User: The target is the nascent polypeptide-associated complex protein from the TACK group.

Target sequence: MRKISPREAKRLMQRMGLSMSSIEVKEVILKTSSKEIVIENPEVAVLEVQGQKIFQITGGKISEKTIEGKITIPEEDIQLVAQQANVSLEEARAALEQTKGDLAQAILLLSQR

Starting minibinder sequence: MKNMTLEEFKKIMEEELKDKEEEKRERAIELFEVAWQYLEDNFPGSPMKQSLARTLARVLIKNA

Predicted structure:
């Protein structure tokens, strides 16, 4: 098989909707609803296929941070919401977590069907 | 960590795409071959080459 030049290969890949490259990255931060996952000094590649971009993250030092403002839900609030909305303690806890400890909003959320 | 050859990737792709139309199967494998040559030329000796190839094969199989 004859090798094609890097420029020819890149052009053909672009015509077919494929590109691949690496980027220099000091830090990747994945922000979720409850925490941040921090990856230090990973290897990062960008793959694009047919208009879809994919970031591939390999290696690095992984750590996690809890999102600032995480609340602790008192047991008495869970019991109150369960009583007021006539639901289980598990359902009351989930609603309070979704509403970040707001009793009125948790009860409202649970009273909707 | 086992490195796969181009021919090993192609065999896997042919099996995974055996129920697809021949034209679609052939096109997916051709694109992989072009990309493999690009990876050989631009990522020599990098462990990222194998992981990029695995990801690409997966995407081409899914999208075929």
């Amino acid at each position: 098989m004859r090798k094609i030049s890097p420029r020819e290969a890149k052009r053909l890949m672009q015509r077919m909707g494929l590109s691949m490259s690496s980027i220099e990255v000091k830090e990747v931060i994945l922000k979720t609803s409850s925490k941040e996952i921090v990856i230090e000094n990973p290897e990062v590649a960008v793959l694009e296929v047919q208009g879809q971009k994919i970031f591939q993250i390999t290696g690095g030092k992984i750590s996690e941070k809890t999102i600032e403002g995480k609340i602790t839900i008192p047991e008495e609030d869970i019991q109150l919401v369960a009583q007021q909305a006539n639901v289980s303690l598990e359902e009351a806890r989930a609603a309070l977590e979704q509403t970040k400890g707001d009793l009125a909003q948790a009860i409202l959320l649970l009273s909707q069907r | 960590m086992k490195n796969m050859t181009l021919e090993e990737f192609k065999k896997i792709m042919e099996e995974e795409l055996k129920d697809k139309e021949e034209e679609k199967r052939e096109r997916a494998i051709e694109l992989f071959e072009v990309a493999w040559q690009y990876l050989e030329d631009n990522f020599p000796g990098s462990p990222m080459k194998q992981s990029l190839a695995r990801t690409l094969a997966r995407v081409l199989i899914k999208n075929a």

Where do the two meet?

Advisor: All structures and mutation effects described here are computed predictions, not measurements. The binder uses its second and third helices and the loop between them. In helix 2, L31, V34, Y38 and L39 cover a largely hydrophobic patch that includes target L12, M13, M16, L18 and M20. Binder F43, in the loop, rests against target S21 and S22. Helix 3 lies across the target's strands, with binder M48, L52, T55 and V59 meeting target A45, L47, V49 and I54.

User: What does S to A at position 51 do to predicted binding?

Advisor: Improvement. Binder S51, in helix 3, hydrogen-bonds to target Q56, whereas alanine simply rests against it. Binder M48 gains contacts with target Q56 and T58, and binder F43 with target A45, so a small nonpolar residue may let its neighbours settle closer. This variant becomes the running best.

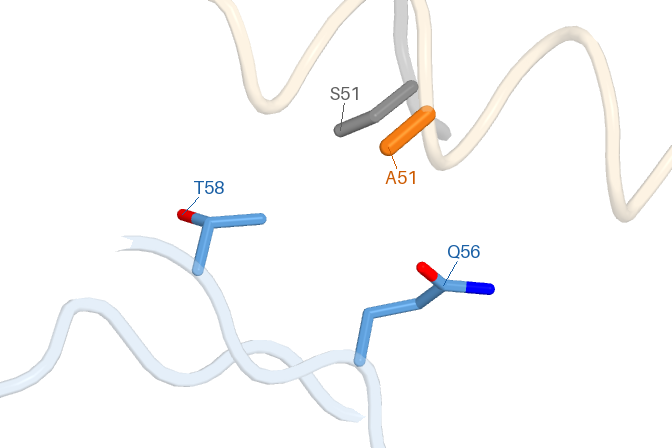
S to A at position 51 near target Q56 and T58, with the old side chain gray, the new one orange and target residues blue. Throughout, dashed lines are the polar contacts of just the one model drawn; the text goes by what most predictions agree on, which may be fewer bonds.

User: Does Q to F at position 37 enhance affinity over the running best?

Advisor: No, predicted affinity is diminished. Binder Q37, in helix 2, grazes target R2, K3 and I4. Phenylalanine leans on target R2 alone, and binder E33 loses contact with target M1. This mostly polar stretch probably suits an amide better than a ring. The mutation is dropped.

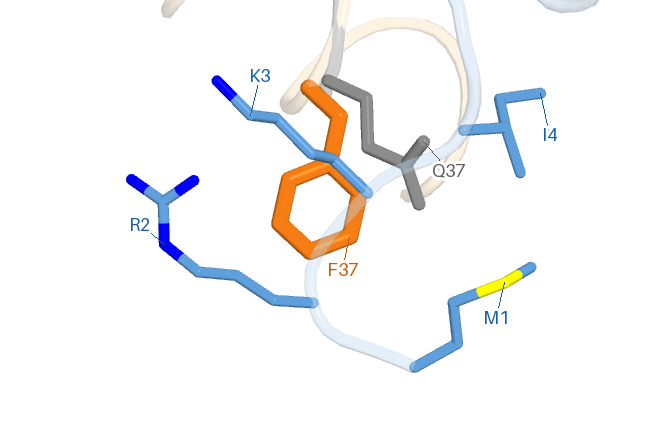
Q to F at position 37, beside target M1, R2, K3 and I4.

User: Would F to W at position 43 hurt the binder's grip?

Advisor: No, it is predicted to improve it. From the loop, phenylalanine touches target S21, S22 and A45. Tryptophan keeps both serines and reaches target M20 in place of A45. Its larger ring plausibly covers more of the hydrophobic patch. W43 joins A51 in the running best.

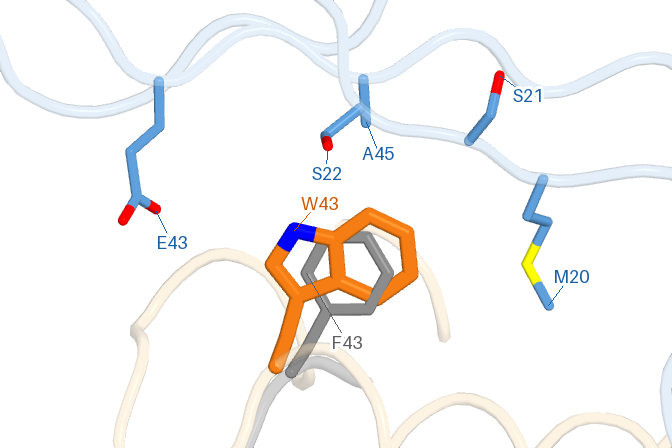
F to W at position 43, with target M20, S21, S22, E43 and A45.

User: Does the variant with E to Y at position 33 hold on more tightly?

Advisor: Seemingly not; its modelled grip loosens greatly. Binder E33, in helix 2, only brushes target M1. Tyrosine makes fuller contact there, but binder A51 loses its contact with target Q56. Accommodating a ring at this edge may disturb the fit elsewhere. E33 stays.

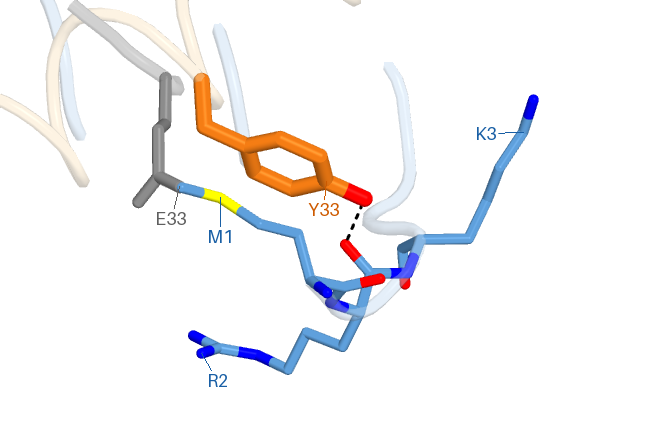
E to Y at position 33, beside target M1, R2 and K3.

User: With A to L at position 35 and Y to A at position 38, is the binder stronger or weaker than the running best?

Advisor: Much weaker, by prediction. Both sit in helix 2. Binder Y38 lies against target K10, M13 and M20 and hydrogen-bonds to the M20 backbone, while alanine keeps no lasting contact. Leucine at 35 presses on target M13, which alanine only skims, but the binder shifts, and its L31 and V34 lose hydrophobic partners. Losing the ring is a likely cause, though the mutations are not separated. Neither is kept.

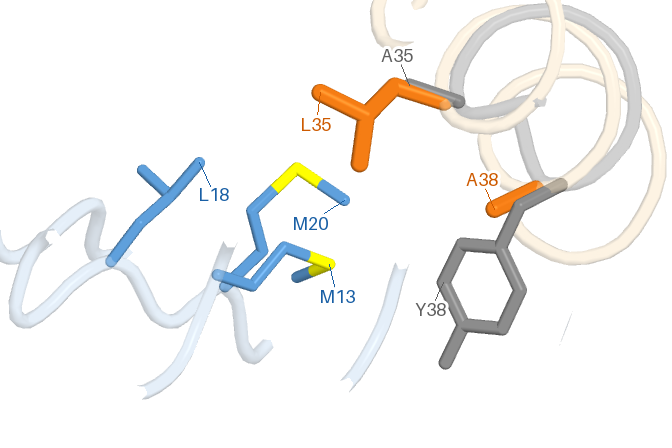
A to L at position 35 and Y to A at position 38 near target M13, L18 and M20, with the old binder laid onto the new pose.

User: Give me a verdict on the predicted effect of E to F at position 33.

Advisor: Decline. Like tyrosine, phenylalanine firms up the faint contact with target M1, which now also touches binder L6. Both rings do worse than glutamate, suggesting that aromatic bulk at the target's N-terminus costs more than it gains. The running best is unchanged.

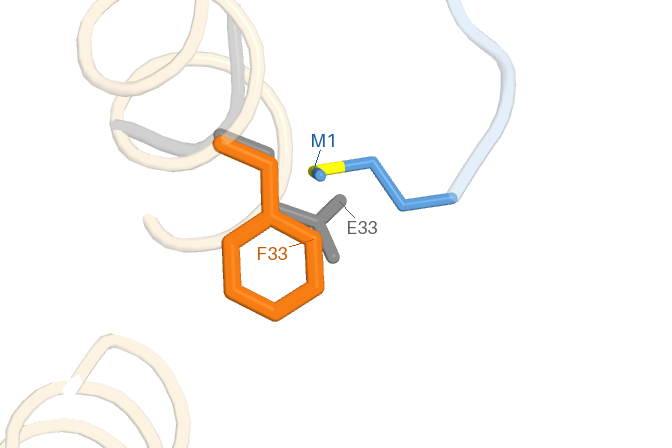
E to F at position 33, next to target M1.

User: Is affinity enhanced by L to Y at position 31?

Advisor: No, computed affinity is diminished. Binder L31, in helix 2, touches target M13, M16 and L18, while tyrosine reaches only M16. The rigid, polar-tipped ring may fit poorly among these nonpolar side chains, and leucine is retained.

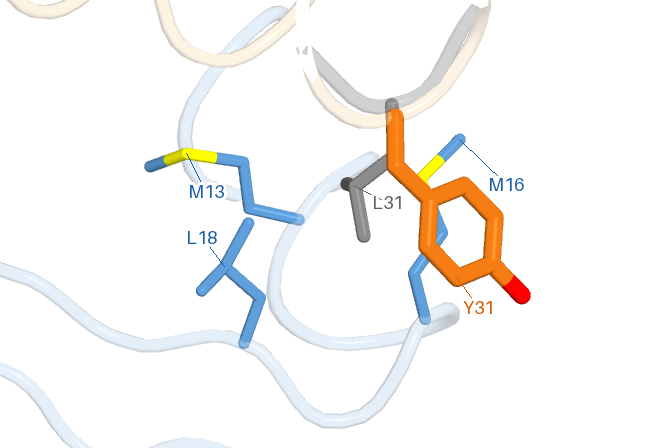
L to Y at position 31, with target M13, M16 and L18.

User: Would S to F at position 46 hurt the grip?

Advisor: Yes, it is expected to weaken binding severely. Binder S46, in the loop before helix 3, hydrogen-bonds to target E43. Phenylalanine cannot make that bond and may crowd the loop. The variant has no reliable placement on the target, so its new contacts are unknown, and it is set aside.

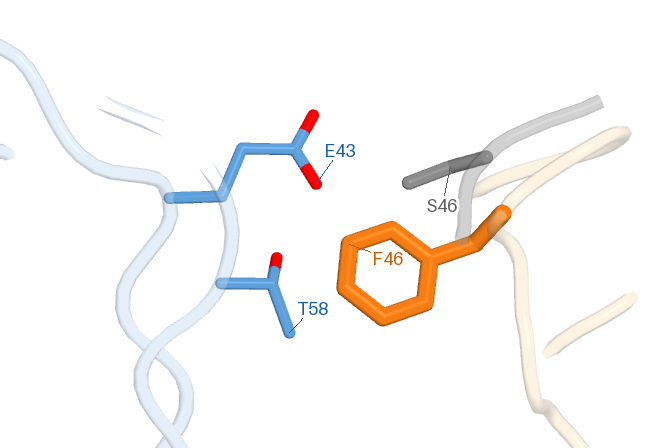
S to F at position 46 near target E43 and T58, with the variant laid onto the earlier design's pose.

User: Does pairing Y to F at position 38 with L to F at position 56 tighten the hold?

Advisor: Seemingly not; the predicted hold is far looser, and the bound arrangement becomes uncertain. Position 38 loses the hydroxyl available to bond with the backbone of target M20. Position 56, in helix 3, gains bulk where leucine meets target L18. Either could be responsible, and both are discarded.

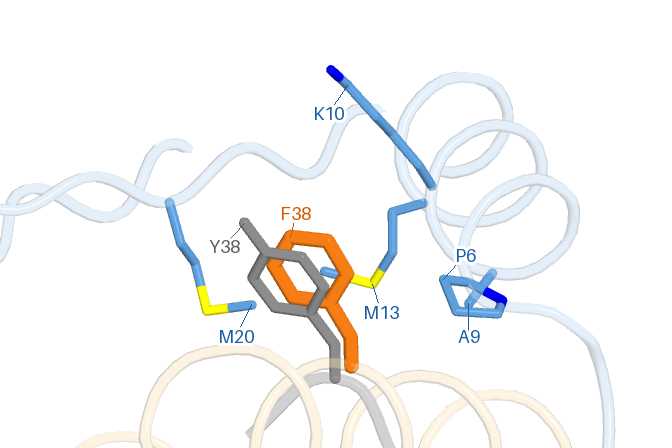
Y to F at position 38, among target P6, A9, K10, M13 and M20.

User: Which better describes the variant with Y to M at position 38, a stronger binder or a weaker one?

Advisor: A far weaker one, as modelled. Methionine still touches target M13 and M20, but gives up target K10 and the backbone hydrogen bond. Hydrophobic character alone seems insufficient here, whereas tyrosine offers a broad ring and a hydroxyl together. Y38 remains.

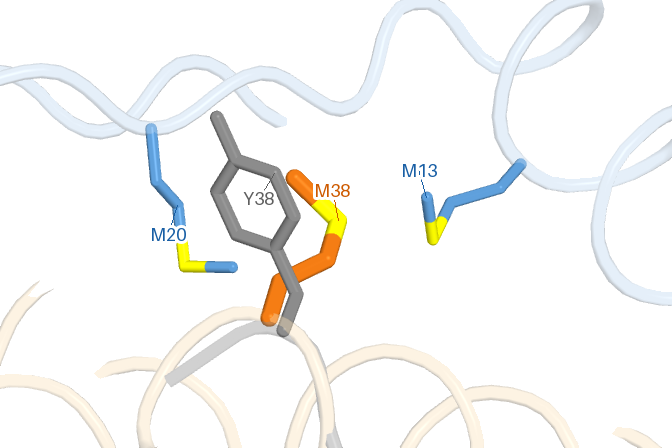
Y to M at position 38 near target M13 and M20, with the old binder laid onto the new pose.

User: What is the predicted binding consequence of E to Q at position 33?

Advisor: None. Glutamine contacts target M1 more fully than glutamate does, yet the variant fares about the same and is not adopted. The negative charge appears dispensable, which points to the rings as the trouble in the earlier variants here.

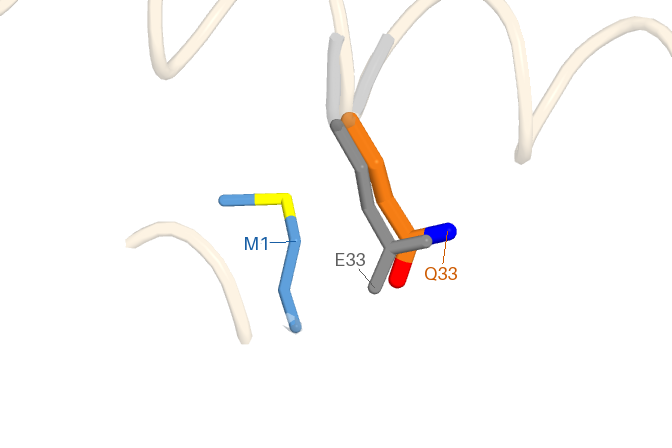
E to Q at position 33, next to target M1.

User: Does M to T at position 48 show enhanced affinity?

Advisor: No, predicted affinity is sharply diminished. Binder M48, early in helix 3, spans target E43, V44, A45, Q56 and T58. Threonine replaces that packing with a hydrogen bond to target E43, and binder Q37 loses its bond to the backbone of target I4. A short polar side chain apparently cannot cover the strands as a long, flexible one does. Methionine stays.

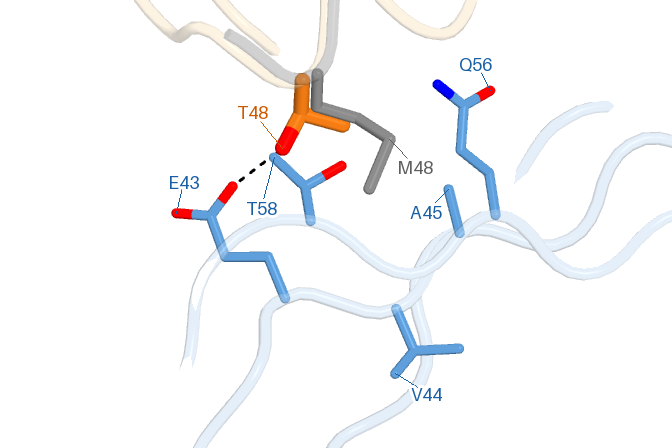
M to T at position 48, over target E43, V44, A45, Q56 and T58.

User: Would L to A at position 31 hurt the binder's grip?

Advisor: No, predicted binding holds steady. Alanine scarcely reaches target M16 and L18 and loses target M13, while binder L56 picks up target L47. Leucine's contacts thus seem expendable, so tyrosine's penalty more likely reflects its bulk or polarity than lost packing. With nothing gained, the running best keeps L31.

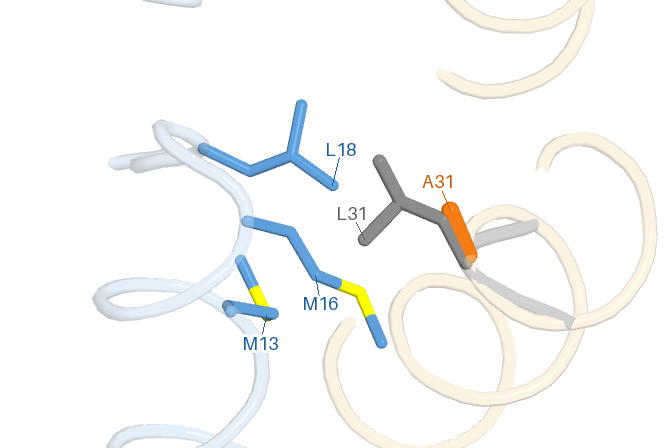
L to A at position 31, with target M13, M16 and L18.

User: Does the binder hold on more tightly with L to K at position 39?

Advisor: Seemingly not; its computed grip loosens drastically. Binder L39, in helix 2, sits against target M20. The lysine variant cannot be placed with confidence, so its contacts offer no explanation, but burying a charge against methionine is probably costly. It is not carried forward.

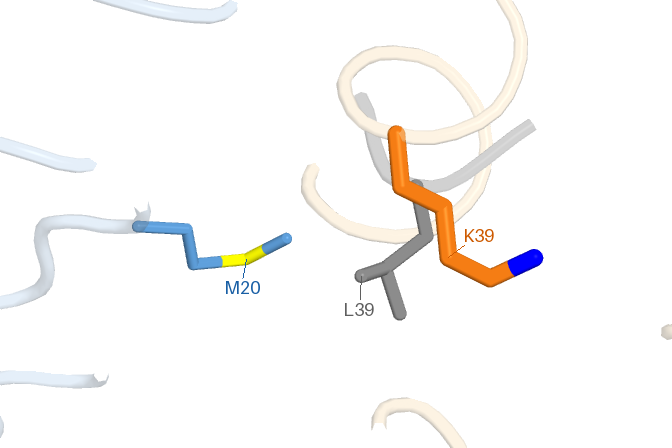
L to K at position 39, beside target M20.

User: Do L to M at position 31 and M to S at position 48 together make a stronger binder or a weaker one?

Advisor: A much weaker one in the prediction, with no dependable bound structure. The mutations alter the residue facing target M13, M16 and L18 and shorten the one spanning the strands. The threonine result makes serine at 48 the likelier cause, though this pair cannot establish that. Both are dropped.

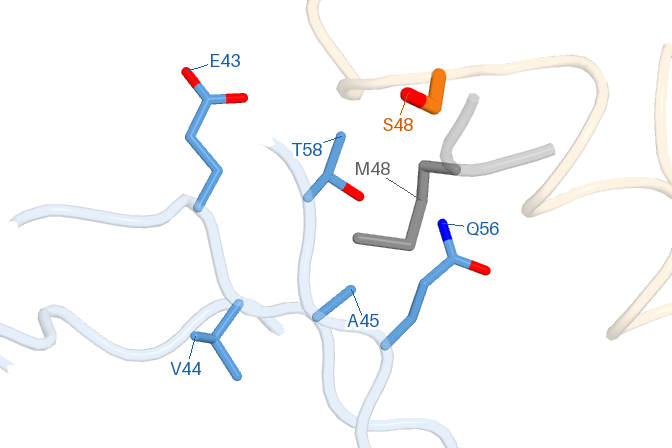
M to S at position 48, with target E43, V44, A45, Q56 and T58.

User: What verdict describes predicted binding after V to I at position 34 and L to M at position 39?

Advisor: Improvement. In helix 2, binder V34 touches target M1, I4, A9 and L12, while isoleucine concentrates on the target helix at A9, L12 and M13. Methionine at 39 preserves the contact with target M20, and binder W43 gains a hydrogen bond to target S22. These modest nonpolar changes may refine the fit, but neither can be credited alone. Both enter the running best.

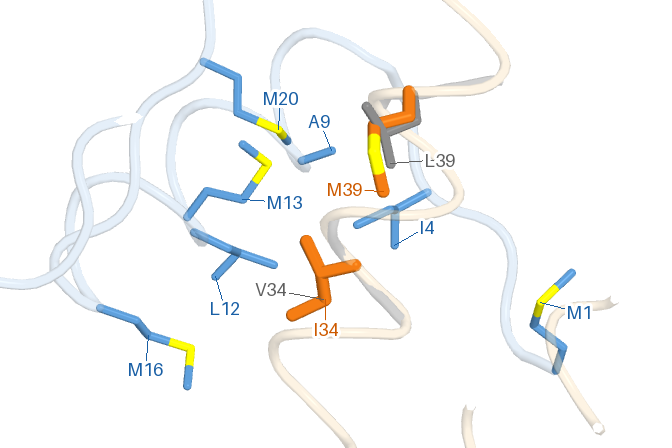
V to I at position 34 and L to M at position 39, with target residues including A9, L12, M13 and M20.

User: Is affinity enhanced with M to L at position 13 and E to K at position 26?

Advisor: No, it is predicted to be comparable. These binder positions, in helices 1 and 2 respectively, make no persistent target contact before or after. Binder Q37 gains a contact with target M1 without evident benefit, and the running best stands.

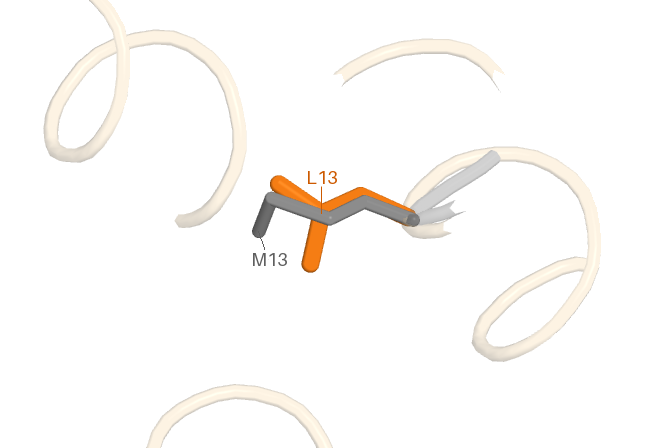
M to L at position 13 of the binder, with no target residue close enough to be drawn.

User: Would E to P at position 21 hurt the grip?

Advisor: Yes, modelled binding weakens greatly. Neither residue at this binder loop position has a steady target contact. Yet binder Y38 loses its bond to the backbone of target M20, and binder W43 loses its bond to target S22 and its contact with target A45. Proline restricts the backbone, so it may act indirectly by altering how helix 2 sits. E21 is retained.

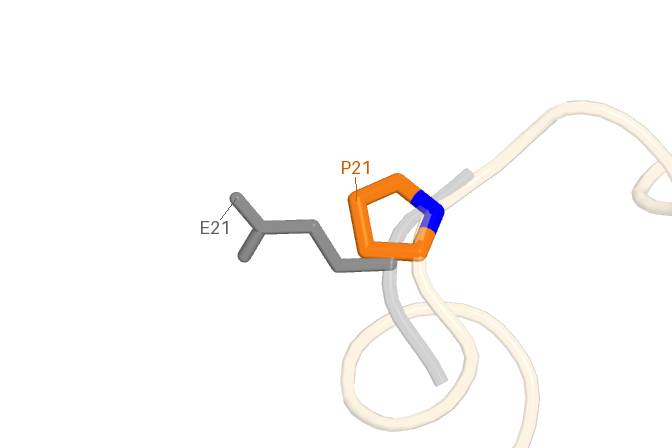
E to P at position 21 of the binder, with no target residue near enough to be drawn.

User: Does the variant with A to L at position 51 and V to L at position 59 hold on more tightly?

Advisor: Seemingly not; its predicted grip loosens. In helix 3, leucine at 51 trades alanine's packing against target Q56 for a backbone hydrogen bond to it and a contact with target T58. Position 59 still meets target V49. However, binder L52 loses target Q56, and binder N63 loses its bond to target Q50. Extra bulk at either position may unsettle the helix. Neither mutation is kept.

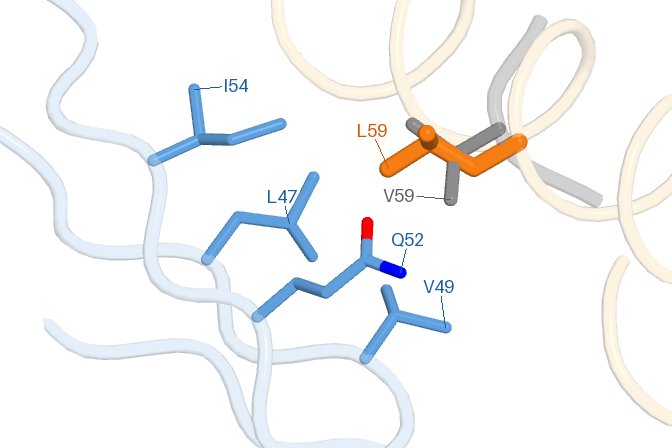
V to L at position 59, near target L47, V49, Q52 and I54.

User: Which design is best overall?

Advisor: It combines S to A at position 51, F to W at position 43, V to I at position 34 and L to M at position 39. It is predicted to bind far better than the starting design, with a confidently modelled interface.

Final sequence: MKNMTLEEFKKIMEEELKDKEEEKRERAIELFEIAWQYMEDNWPGSPMKQALARTLARVLIKNA

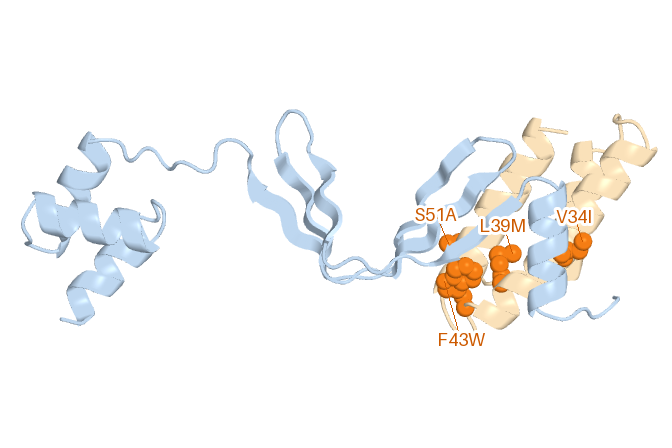
The whole final complex, with the target pale blue, the binder pale orange and the side chains that differ from the start as orange spheres.

User: What does this target want from a binder?

Advisor: The predictions favor two anchors: tyrosine at binder position 38, covering target K10, M13 and M20 and bonding to the M20 backbone, and methionine at binder position 48, stretching across the strands. Around them, they favor tryptophan at 43 over target M20 to S22, a small alanine at 51 against target Q56, and the nonpolar binder pair I34 and M39. Polar residues suit the rim, where binder Q37 bonds to the backbone of target R2 and I4, and binder S46 to target E43.

Binder position 31 tolerates alanine, and 33 tolerates glutamine. The predictions argue against aromatic rings at 31, 33, 37 and 46, lysine at 39, proline at 21, enlarging 51 and 59 together, and replacing either anchor with a smaller side chain.